The target was a BLUF domain-containing protein from Asticcacaulis.

Target sequence: MLCRLIYTSRYVPGNRGPLSDFRGIVESSRANNYVHHVTGFLFFDKHNFLQVLEGNGLAIDTIFERLQRDIRHTDIAVIARSRIAKRRFSVWAMGGAVRSPKQDRVFAEYGIFDDFPDILPEEAIVDFCEDILKLEEVRSRSRVINLMGDAEIMGLRTMAYRQNVELSK

Starting binder sequence: MTEEEKERILAKAKFFKKFLKKEGILKEEVKPETLMKYMKEFYKDIDFKNPDVAKAIIEAAKEAD

Structure prediction before any mutation:
């Protein structure tokens, strides 16, 4: 059964600064998500995280239990956990973005200027994250390259999982 | 309220109107009192008794999308 989990948490600074910490978190999330056939998006404003995870409900629960033990964040709050018919973040094992002034127009379009996006309705959070991801992909060739190639992600297993999602529509 | 605060409430009301229309909750013609009702249920930190807030919601409800 395909599910989505949306949660927020508070960043716990490490020794390397927020941008390096963010990159490390995204890299470890990609590895864990790949193994569990989970996809998602991580948003960071240097103080708080907003994460969207999509995949099998048991797989999400396994990843979320591990995330609760991660010392790089605290004050974890679940916004929503719901059944979904189709993934919205299907290309990336974990996409990510750090809040920057380039995103101000997207924030204004959602009426959230200086606020963290967790104050949006659940469906709007997902739309917001997609808009941020699209903005970042256009502006950064390295983020376009950060698509985990389905062939490199043991494409046969990924293809089988995605085929099951397509058949279950 | 400052002019910045007024613009932020207006943007929030415009966003929320569009969101509710997309979700099928609001119809094509939007009455300000209906928009305010739904905003009150969702935005707990807005002072809806402030006349500047009411003006922003009226403006958002009248604006063509």
């Amino acid at each position: 059964m395909l599910c989505r989990l949306i949660y927020t948490s508070r960043y716990v600074p490490g020794n390397r600064g927020p941008l390096s910490d963010f990159r490390g978190i995204v890299e470890s999330s990609r590895a864990n998500n790949y193994v569990h056939h989970v996809t998602g998006f991580l948003f960071f404003d240097k103080h708080n995280f907003l994460q969207v995870l999509e995949g099998n409900g048991l797989a999400i629960d396994t990843i979320f239990e591990r995330l609760q033990r991660d010392i790089r964040h605290t004050d974890i709050a679940v916004i929503a956990r719901s059944r979904i018919a189709k993934r919205r973040f299907s290309v990336w094992a974990m996409g990510g973005a750090v809040r920057s002034p380039k995103q101000d127009r997207v924030f204004a379009e959602y009426g959230i200027f200086d606020d963290f996006p967790d104050i949006l309705p659940e469906e709007a959070i997902v739309d917001f994250c997609e808009d941020i991801l699209k903005l970042e992909e256009v502006r950064s060739r390295s983020r376009v390259i950060n698509l985990m190639g389905d062939a490199e992600i043991m494409g046969l297993r990924t293809m089988a999982y995605r085929q099951n999602v397509e058949l279950s529509k | 309220m400052t002019e910045e605060e007024k613009e932020r409430i207006l943007a929030k009301a415009k966003f929320f109107k569009k969101f509710l229309k997309k979700e099928g909750i609001l119809k094509e013609e939007v009455k300000p009192e209906t928009l305010m009702k739904y905003m009150k249920e969702f935005y707990k930190d807005i002072d809806f008794k402030n006349p500047d807030v009411a003006k922003a919601i009226i403006e958002a409800a009248k604006e063509a999308d």

All structures and outcomes described here were computed, and none was measured.

## Mutant 1: F42T

Per the model, F42T probably impaired recognition of the target severely. In the binder's second helix, F42 had rested against target L120 and P121, whereas the threonine mutant could not be placed reliably. Removing a large ring from this nonpolar loop presumably cost more than the starting sequence could absorb.

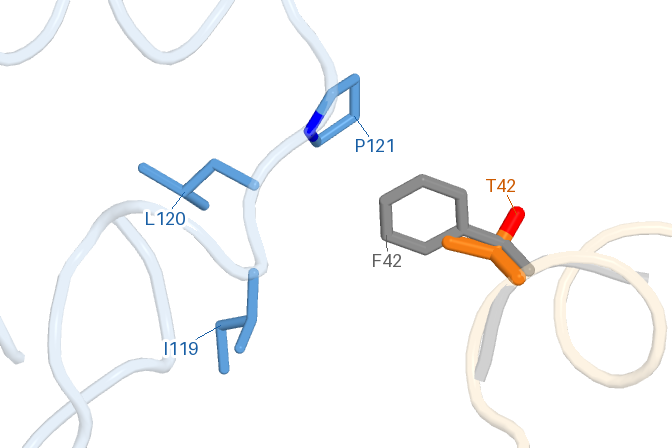
F42T overlaid on the parent's pose, with the old side chain gray, the new one orange and target I119, L120 and P121 blue. These views use one predicted model apiece and draw its polar contacts as dashes; some don't hold up in repeat predictions, and the text doesn't count them.

## Mutant 2: F16I+E23R+F42N

Owing to F16I+E23R+F42N, the predicted complex weakened. Binder F16 had only grazed target P121, binder E23 had sat near the like-charged target E123, and F42 had covered target L120 and P121. No dependable pose emerged, so any charge relief from arginine could not be separated from the loss of two rings.

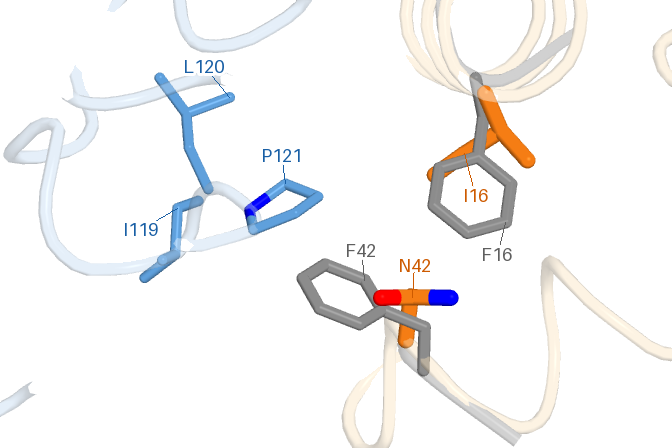
F42N and F16I on the parent's pose, beside target I119, L120 and P121.

## Mutant 3: R8S+A11K+E23P

Carrying R8S+A11K+E23P, the binder was greatly impaired in predicted binding relative to the parent sequence. Its R8 and A11 had both touched target F113, and R8 had formed a salt bridge with target D114. The mutant found no clear placement. Serine may have been too short, lysine too bulky, or proline disruptive to the first helix.

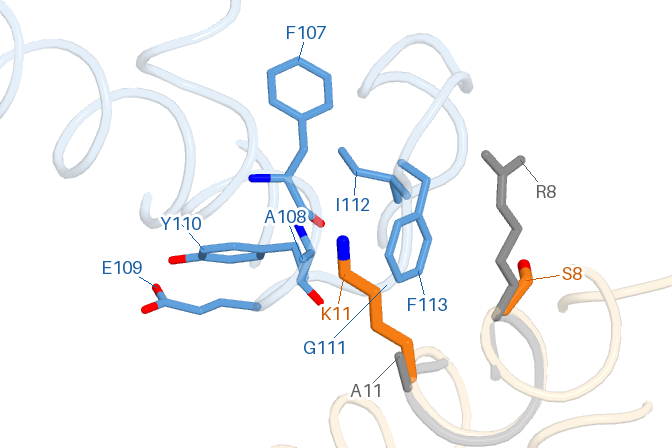
A11K and R8S on the parent's pose, with target F107 through F113.

## Mutant 4: K14R

The edit modeled here was K14R, and it appeared to impair binding sharply. Binder K14 had made no consistent contact with the target, and arginine preserved its charge, yet the binding mode became uncertain. The contacts did not explain this result.

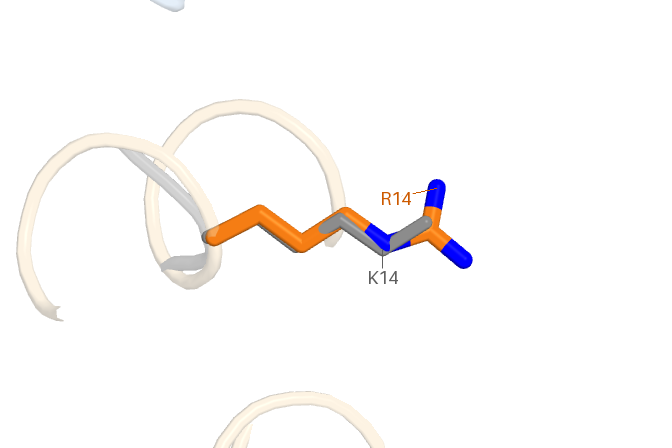
K14R on the parent's pose, with no target residue near enough to be drawn.

## Mutant 5: R8D+K12D+L26V

According to the model, R8D+K12D+L26V probably made recognition much poorer. Binder R8 had paired with target D114, and K12 had donated a hydrogen bond to the backbone of target G111, while binder loop residue L26 had no regular partner. Two new carboxylates facing an acidic loop plausibly caused repulsion, although there was no trustworthy pose to confirm it.

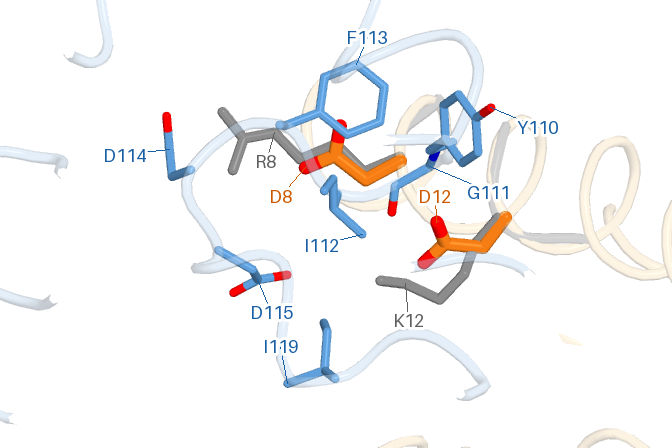
K12D and R8D on the parent's pose, near target G111, F113, D114 and D115.

## Mutant 6: A11S+F15V+F16G

With A11S+F15V+F16G, the computed complex weakened greatly. Binder F15 had lain against target Y110, L120, P121 and A124, flanked by A11 on target F113 and F16 just brushing target P121. The mutant had no settled position. These edits together removed much nonpolar surface, and glycine may also have loosened the helix.

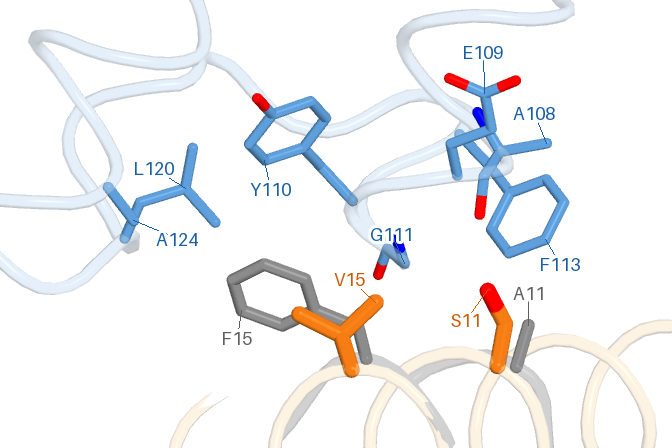
F15V and A11S on the parent's pose, near target Y110, F113, L120 and A124.

## Mutant 7: F15I

Bearing F15I, the binder was expected to bind far less well than the parent sequence. The ring's contacts with target Y110, L120, P121 and A124 gave way to an ill-defined arrangement. Isoleucine is hydrophobic too, but shorter and branched near the backbone, which suggested that this site needed the reach or flat shape of phenylalanine.

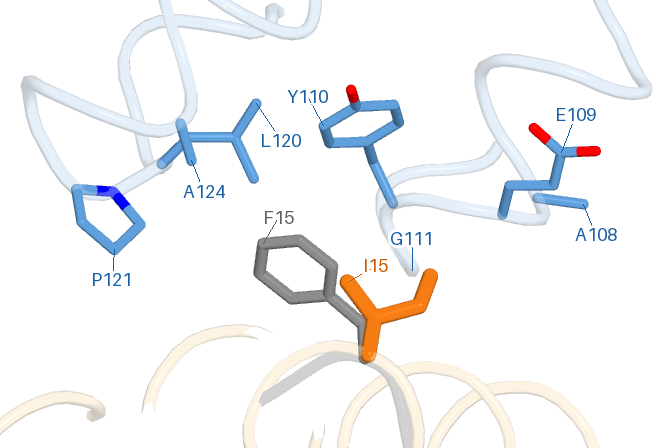
F15I on the parent's pose, among target Y110, L120, P121 and A124.

## Mutant 8: R8K+F16M+F42T

When R8K+F16M+F42T was modeled, it appeared to enhance binding, and this mutant became the parent sequence. Binder K8 retained the contacts with target F113 and D114, M16 made no lasting contact, and T42 met target I119 and L120 where phenylalanine had met L120 and P121.

Elsewhere, binder Y43 gained a hydrogen bond to the backbone of target Y110 and leaned on target G111. Binder K12 traded its hydrogen bond to target G111 for contact with target F113, and F15 lost touch with target A124. Since F42T alone had fared badly, its effect evidently depended on the accompanying edits.

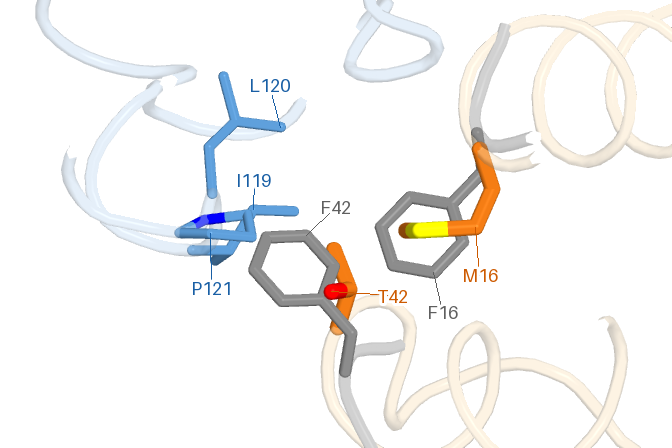
F42T and F16M, with the old binder overlaid on the new pose, beside target I119, L120 and P121.

## Mutant 9: K22M

Per the model, K22M probably damaged recognition heavily. Binder K22 had formed a salt bridge with D127 on a target helix, and with methionine no convincing pose remained. Methionine offers similar length without a charge, so the charge was likely what mattered.

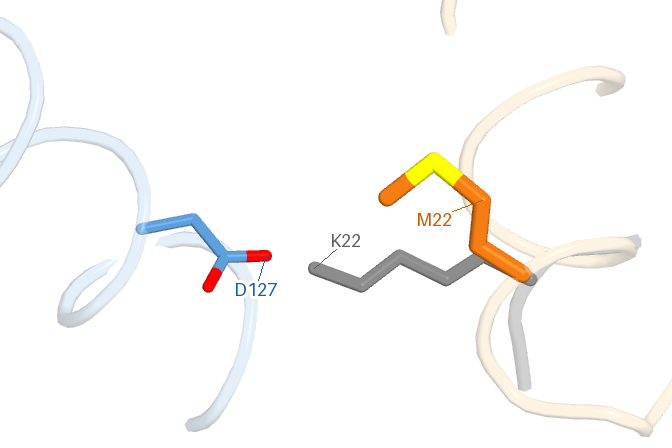
K22M on the parent's pose, opposite target D127.

## Mutant 10: K8R

Owing to K8R, the predicted complex strengthened, and the edit was carried forward. Like lysine, the restored arginine lay against target F113 and paired with target D114. The unchanged partners did not explain the gain, though a flat guanidinium group may suit both a ring and a carboxylate better.

The parent sequence now differed from the start only by F16M+F42T, and from mutant 1 only by F16M. That comparison singled out M16 as the residue that made T42 workable in the predictions, perhaps through packing within the binder.

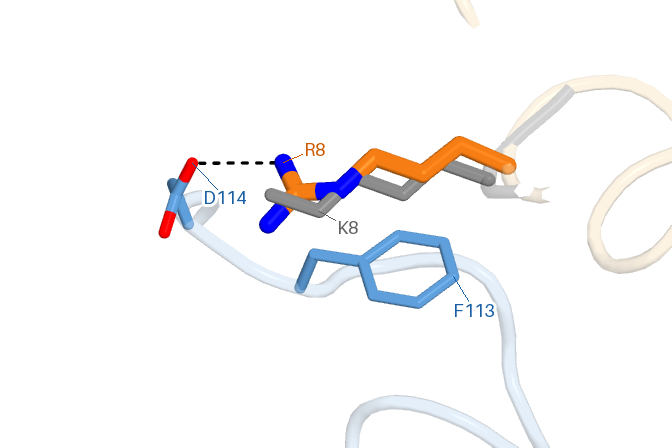
K8R beside target F113 and D114.

## Mutant 11: R8K+M39F+T42V

Carrying R8K+M39F+T42V, the binder fell far below the parent sequence in modeled binding. Its R8 had engaged target F113 and D114, T42 had touched target L120, and M39 had lacked a stable target partner. The mutant's placement was unresolved. Lysine at position 8 had supported a pose before, casting suspicion on the added bulk at 39 or the lost hydroxyl at 42, but neither was tested alone.

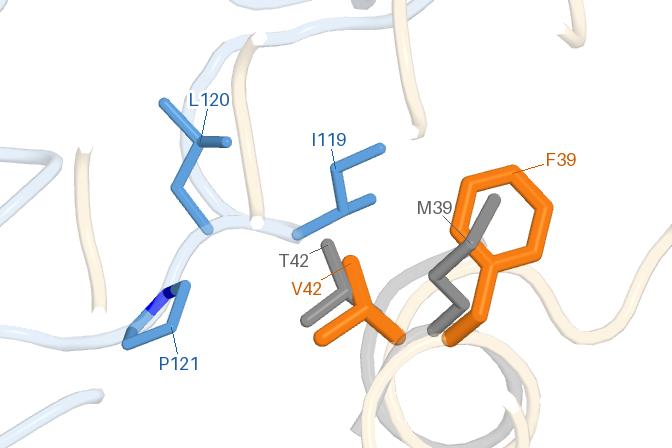
T42V and M39F on the parent's pose, with target I119, L120 and P121.

## Mutant 12: R8Y

The modeled edit was R8Y, and it seemed to reduce binding drastically. Binder R8 had combined packing against target F113 with a salt bridge to target D114, whereas tyrosine yielded no reliable complex. A ring could in principle supply the packing but not the charge, which pointed to a need for a basic side chain.

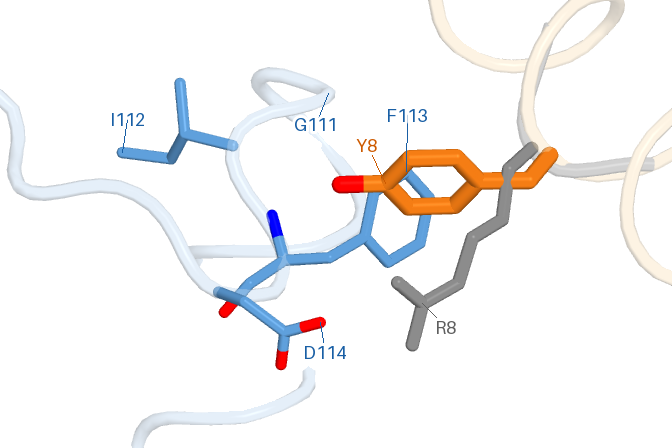
R8Y on the parent's pose, near target G111, I112, F113 and D114.

## Mutant 13: K14R+E23K+F48Y

By the model's account, K14R+E23K+F48Y probably enhanced recognition, and all three edits entered the parent sequence. Binder E23 had pressed against target E123, acid against acid, and K23 now formed a salt bridge with it. A close approach between the positive charges of binder K22 and target R88 also disappeared.

Neither R14 nor Y48 of the binder consistently touched the target. The charge reversal was thus the most natural explanation, although no mutant isolated it. K14R, so costly in the starting sequence, was tolerated in this combination.

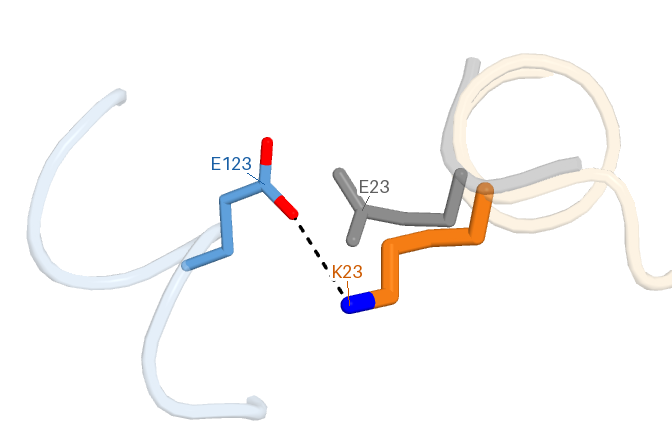
E23K facing target E123.

## Mutant 14: F15V

As a result of F15V, the modeled complex became much weaker. In the parent sequence, F15 had contacted target E109, Y110 and A124, but valine touched target L120 in a shifted pose. Binder M16 picked up target P121, while R8, A11 and K12 all lost their packing against target F113. The ring had apparently helped hold the whole first helix in position.

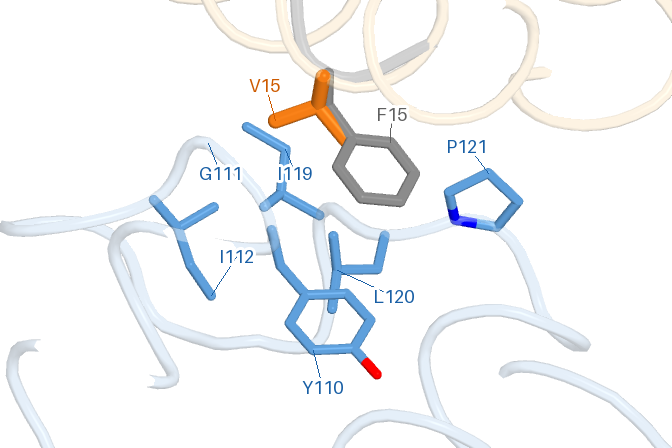
F15V, with the old binder overlaid on the new pose, near target Y110, L120 and P121.

## Mutant 15: F15I+F19I+T42Y

With F15I+F19I+T42Y, the binder was strongly impaired in computed binding compared with the parent sequence. Binder I19 kept the contacts with target P121, E123 and A124. Binder Y42 spread over target I119, L120 and P121, hydrogen bonding to the backbone of the first two.

However, binder I15 retained only target Y110, A11 and K12 came away from target F113, and Y43 lost its hydrogen bond to target Y110. The new interactions at one spot seemingly could not repay losses across the interface.

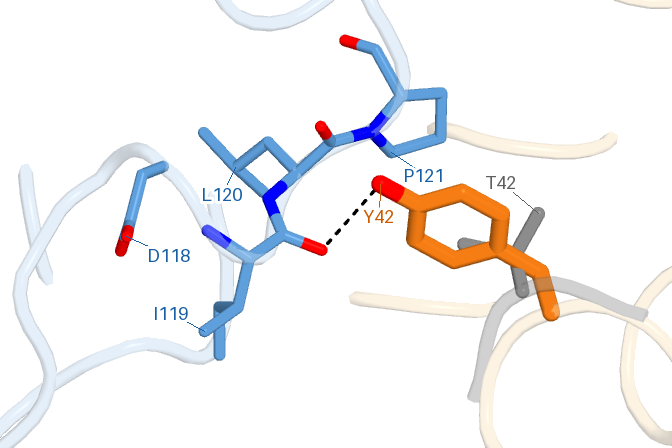
T42Y, with the old binder overlaid on the new pose, beside target D118 through P121.

## Mutant 16: Y43T

Y43T was modeled next, and it appeared to impair binding severely. From a binder loop, Y43 had hydrogen bonded to the backbone of target Y110 and nestled against target G111 and I119. Threonine left the pose in doubt. It also has a hydroxyl, but probably could neither reach that backbone nor replace the ring's surface.

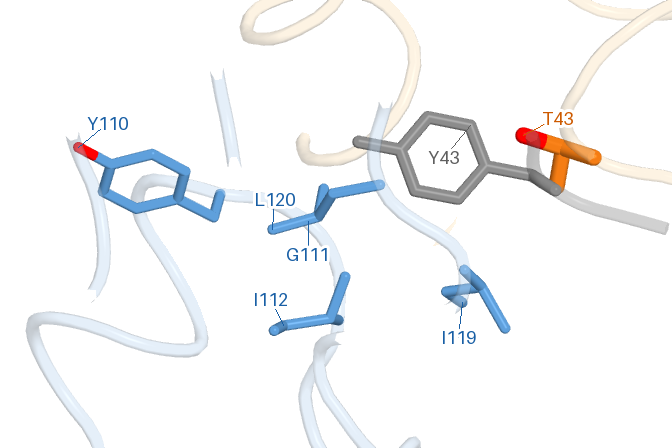
Y43T near target Y110, G111 and I119.

## Mutant 17: F15L+K23L+D45E

Per the model, F15L+K23L+D45E probably worsened recognition by a wide margin. The edits removed the binder's ring against target E109, Y110 and A124, along with the charge that had paired with target E123. Binder D45 had been near the like-charged target D115, and glutamate preserved that negative charge. With no credible pose, the loss could not be divided among the edits.

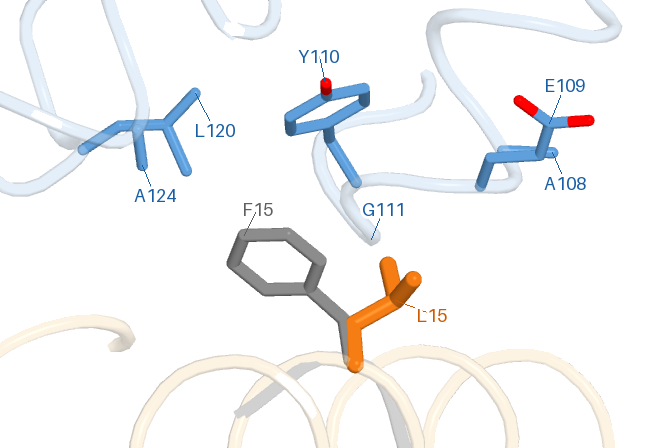
F15L on the parent's pose, among target E109, Y110 and A124.

## Mutant 18: R8E+F15I+Y43Q

Owing to R8E+F15I+Y43Q, the predicted complex weakened drastically. An acid replaced the binder's partner for target D114, and both binder rings that had met target Y110 were gone. The model could not place this mutant with confidence. Each position had already been sensitive to a single edit, so all three may have contributed.

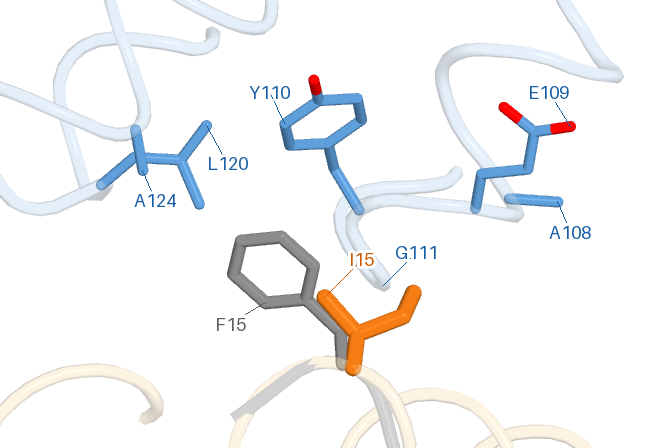
F15I on the parent's pose, with target E109, Y110 and A124.

## Mutant 19: F19V

Carrying F19V, the binder was predicted to bind much more weakly than the parent sequence. Its F19 had spanned target P121, E123 and A124, whereas valine made no persistent contact, and the salt bridge from binder K23 to target E123 vanished too. Valine was probably too short, since the slightly larger isoleucine had kept this position's contacts in mutant 15, albeit in a design that fared poorly.

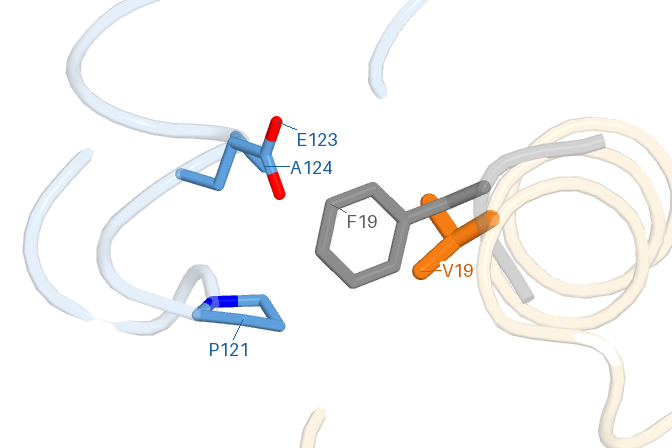
F19V beside target P121, E123 and A124.

## The resulting design

The best design was mutant 13, which carried K14R+F16M+E23K+F42T+F48Y relative to the start. Its predicted binding was far better than that of the starting binder, and its interface was modeled with confidence.

Final binder sequence: MTEEEKERILAKARFMKKFLKKKGILKEEVKPETLMKYMKETYKDIDYKNPDVAKAIIEAAKEAD

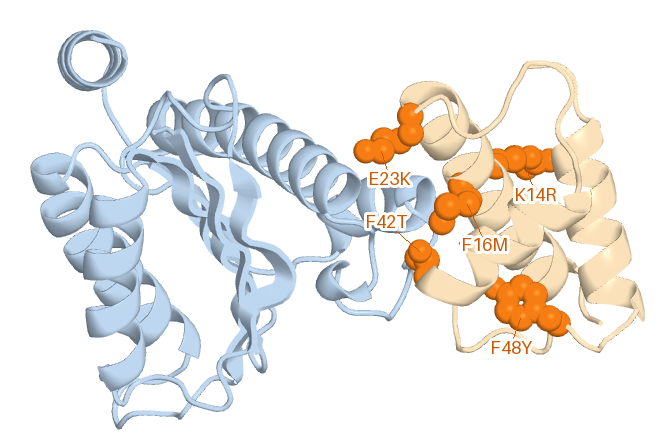
The whole final complex, with the target pale blue, the binder pale orange and the side chains that differ from the start as orange spheres.

## What the predictions favored

The predictions favored a binder helix with an aromatic center and positive charges on either side. Phenylalanine was preferred at binder position 15, against target E109, Y110 and A124, and at 19, against target P121, E123 and A124. On one side, arginine did better than lysine at binder position 8, pairing with target D114 and joining A11 and K12 around target F113. On the other, binder K22 paired with target E123 and D127, and K23 with target E123.

Beyond that helix, the model favored tyrosine at binder position 43, long enough to hydrogen bond to the backbone of target Y110. Threonine at binder position 42 suited target I119 and L120, but only in designs that also carried M16. Binder D45 remained near target D115, and removing its charge was never tested.

The changes to avoid, by these predictions, were smaller aliphatic residues at binder positions 15 and 19, a short side chain at 43, and neutral or acidic replacements for the basic residues facing the target's acids. Edits at binder positions 14 and 42 fared differently in different backgrounds, so each needed judging within the sequence that carried it.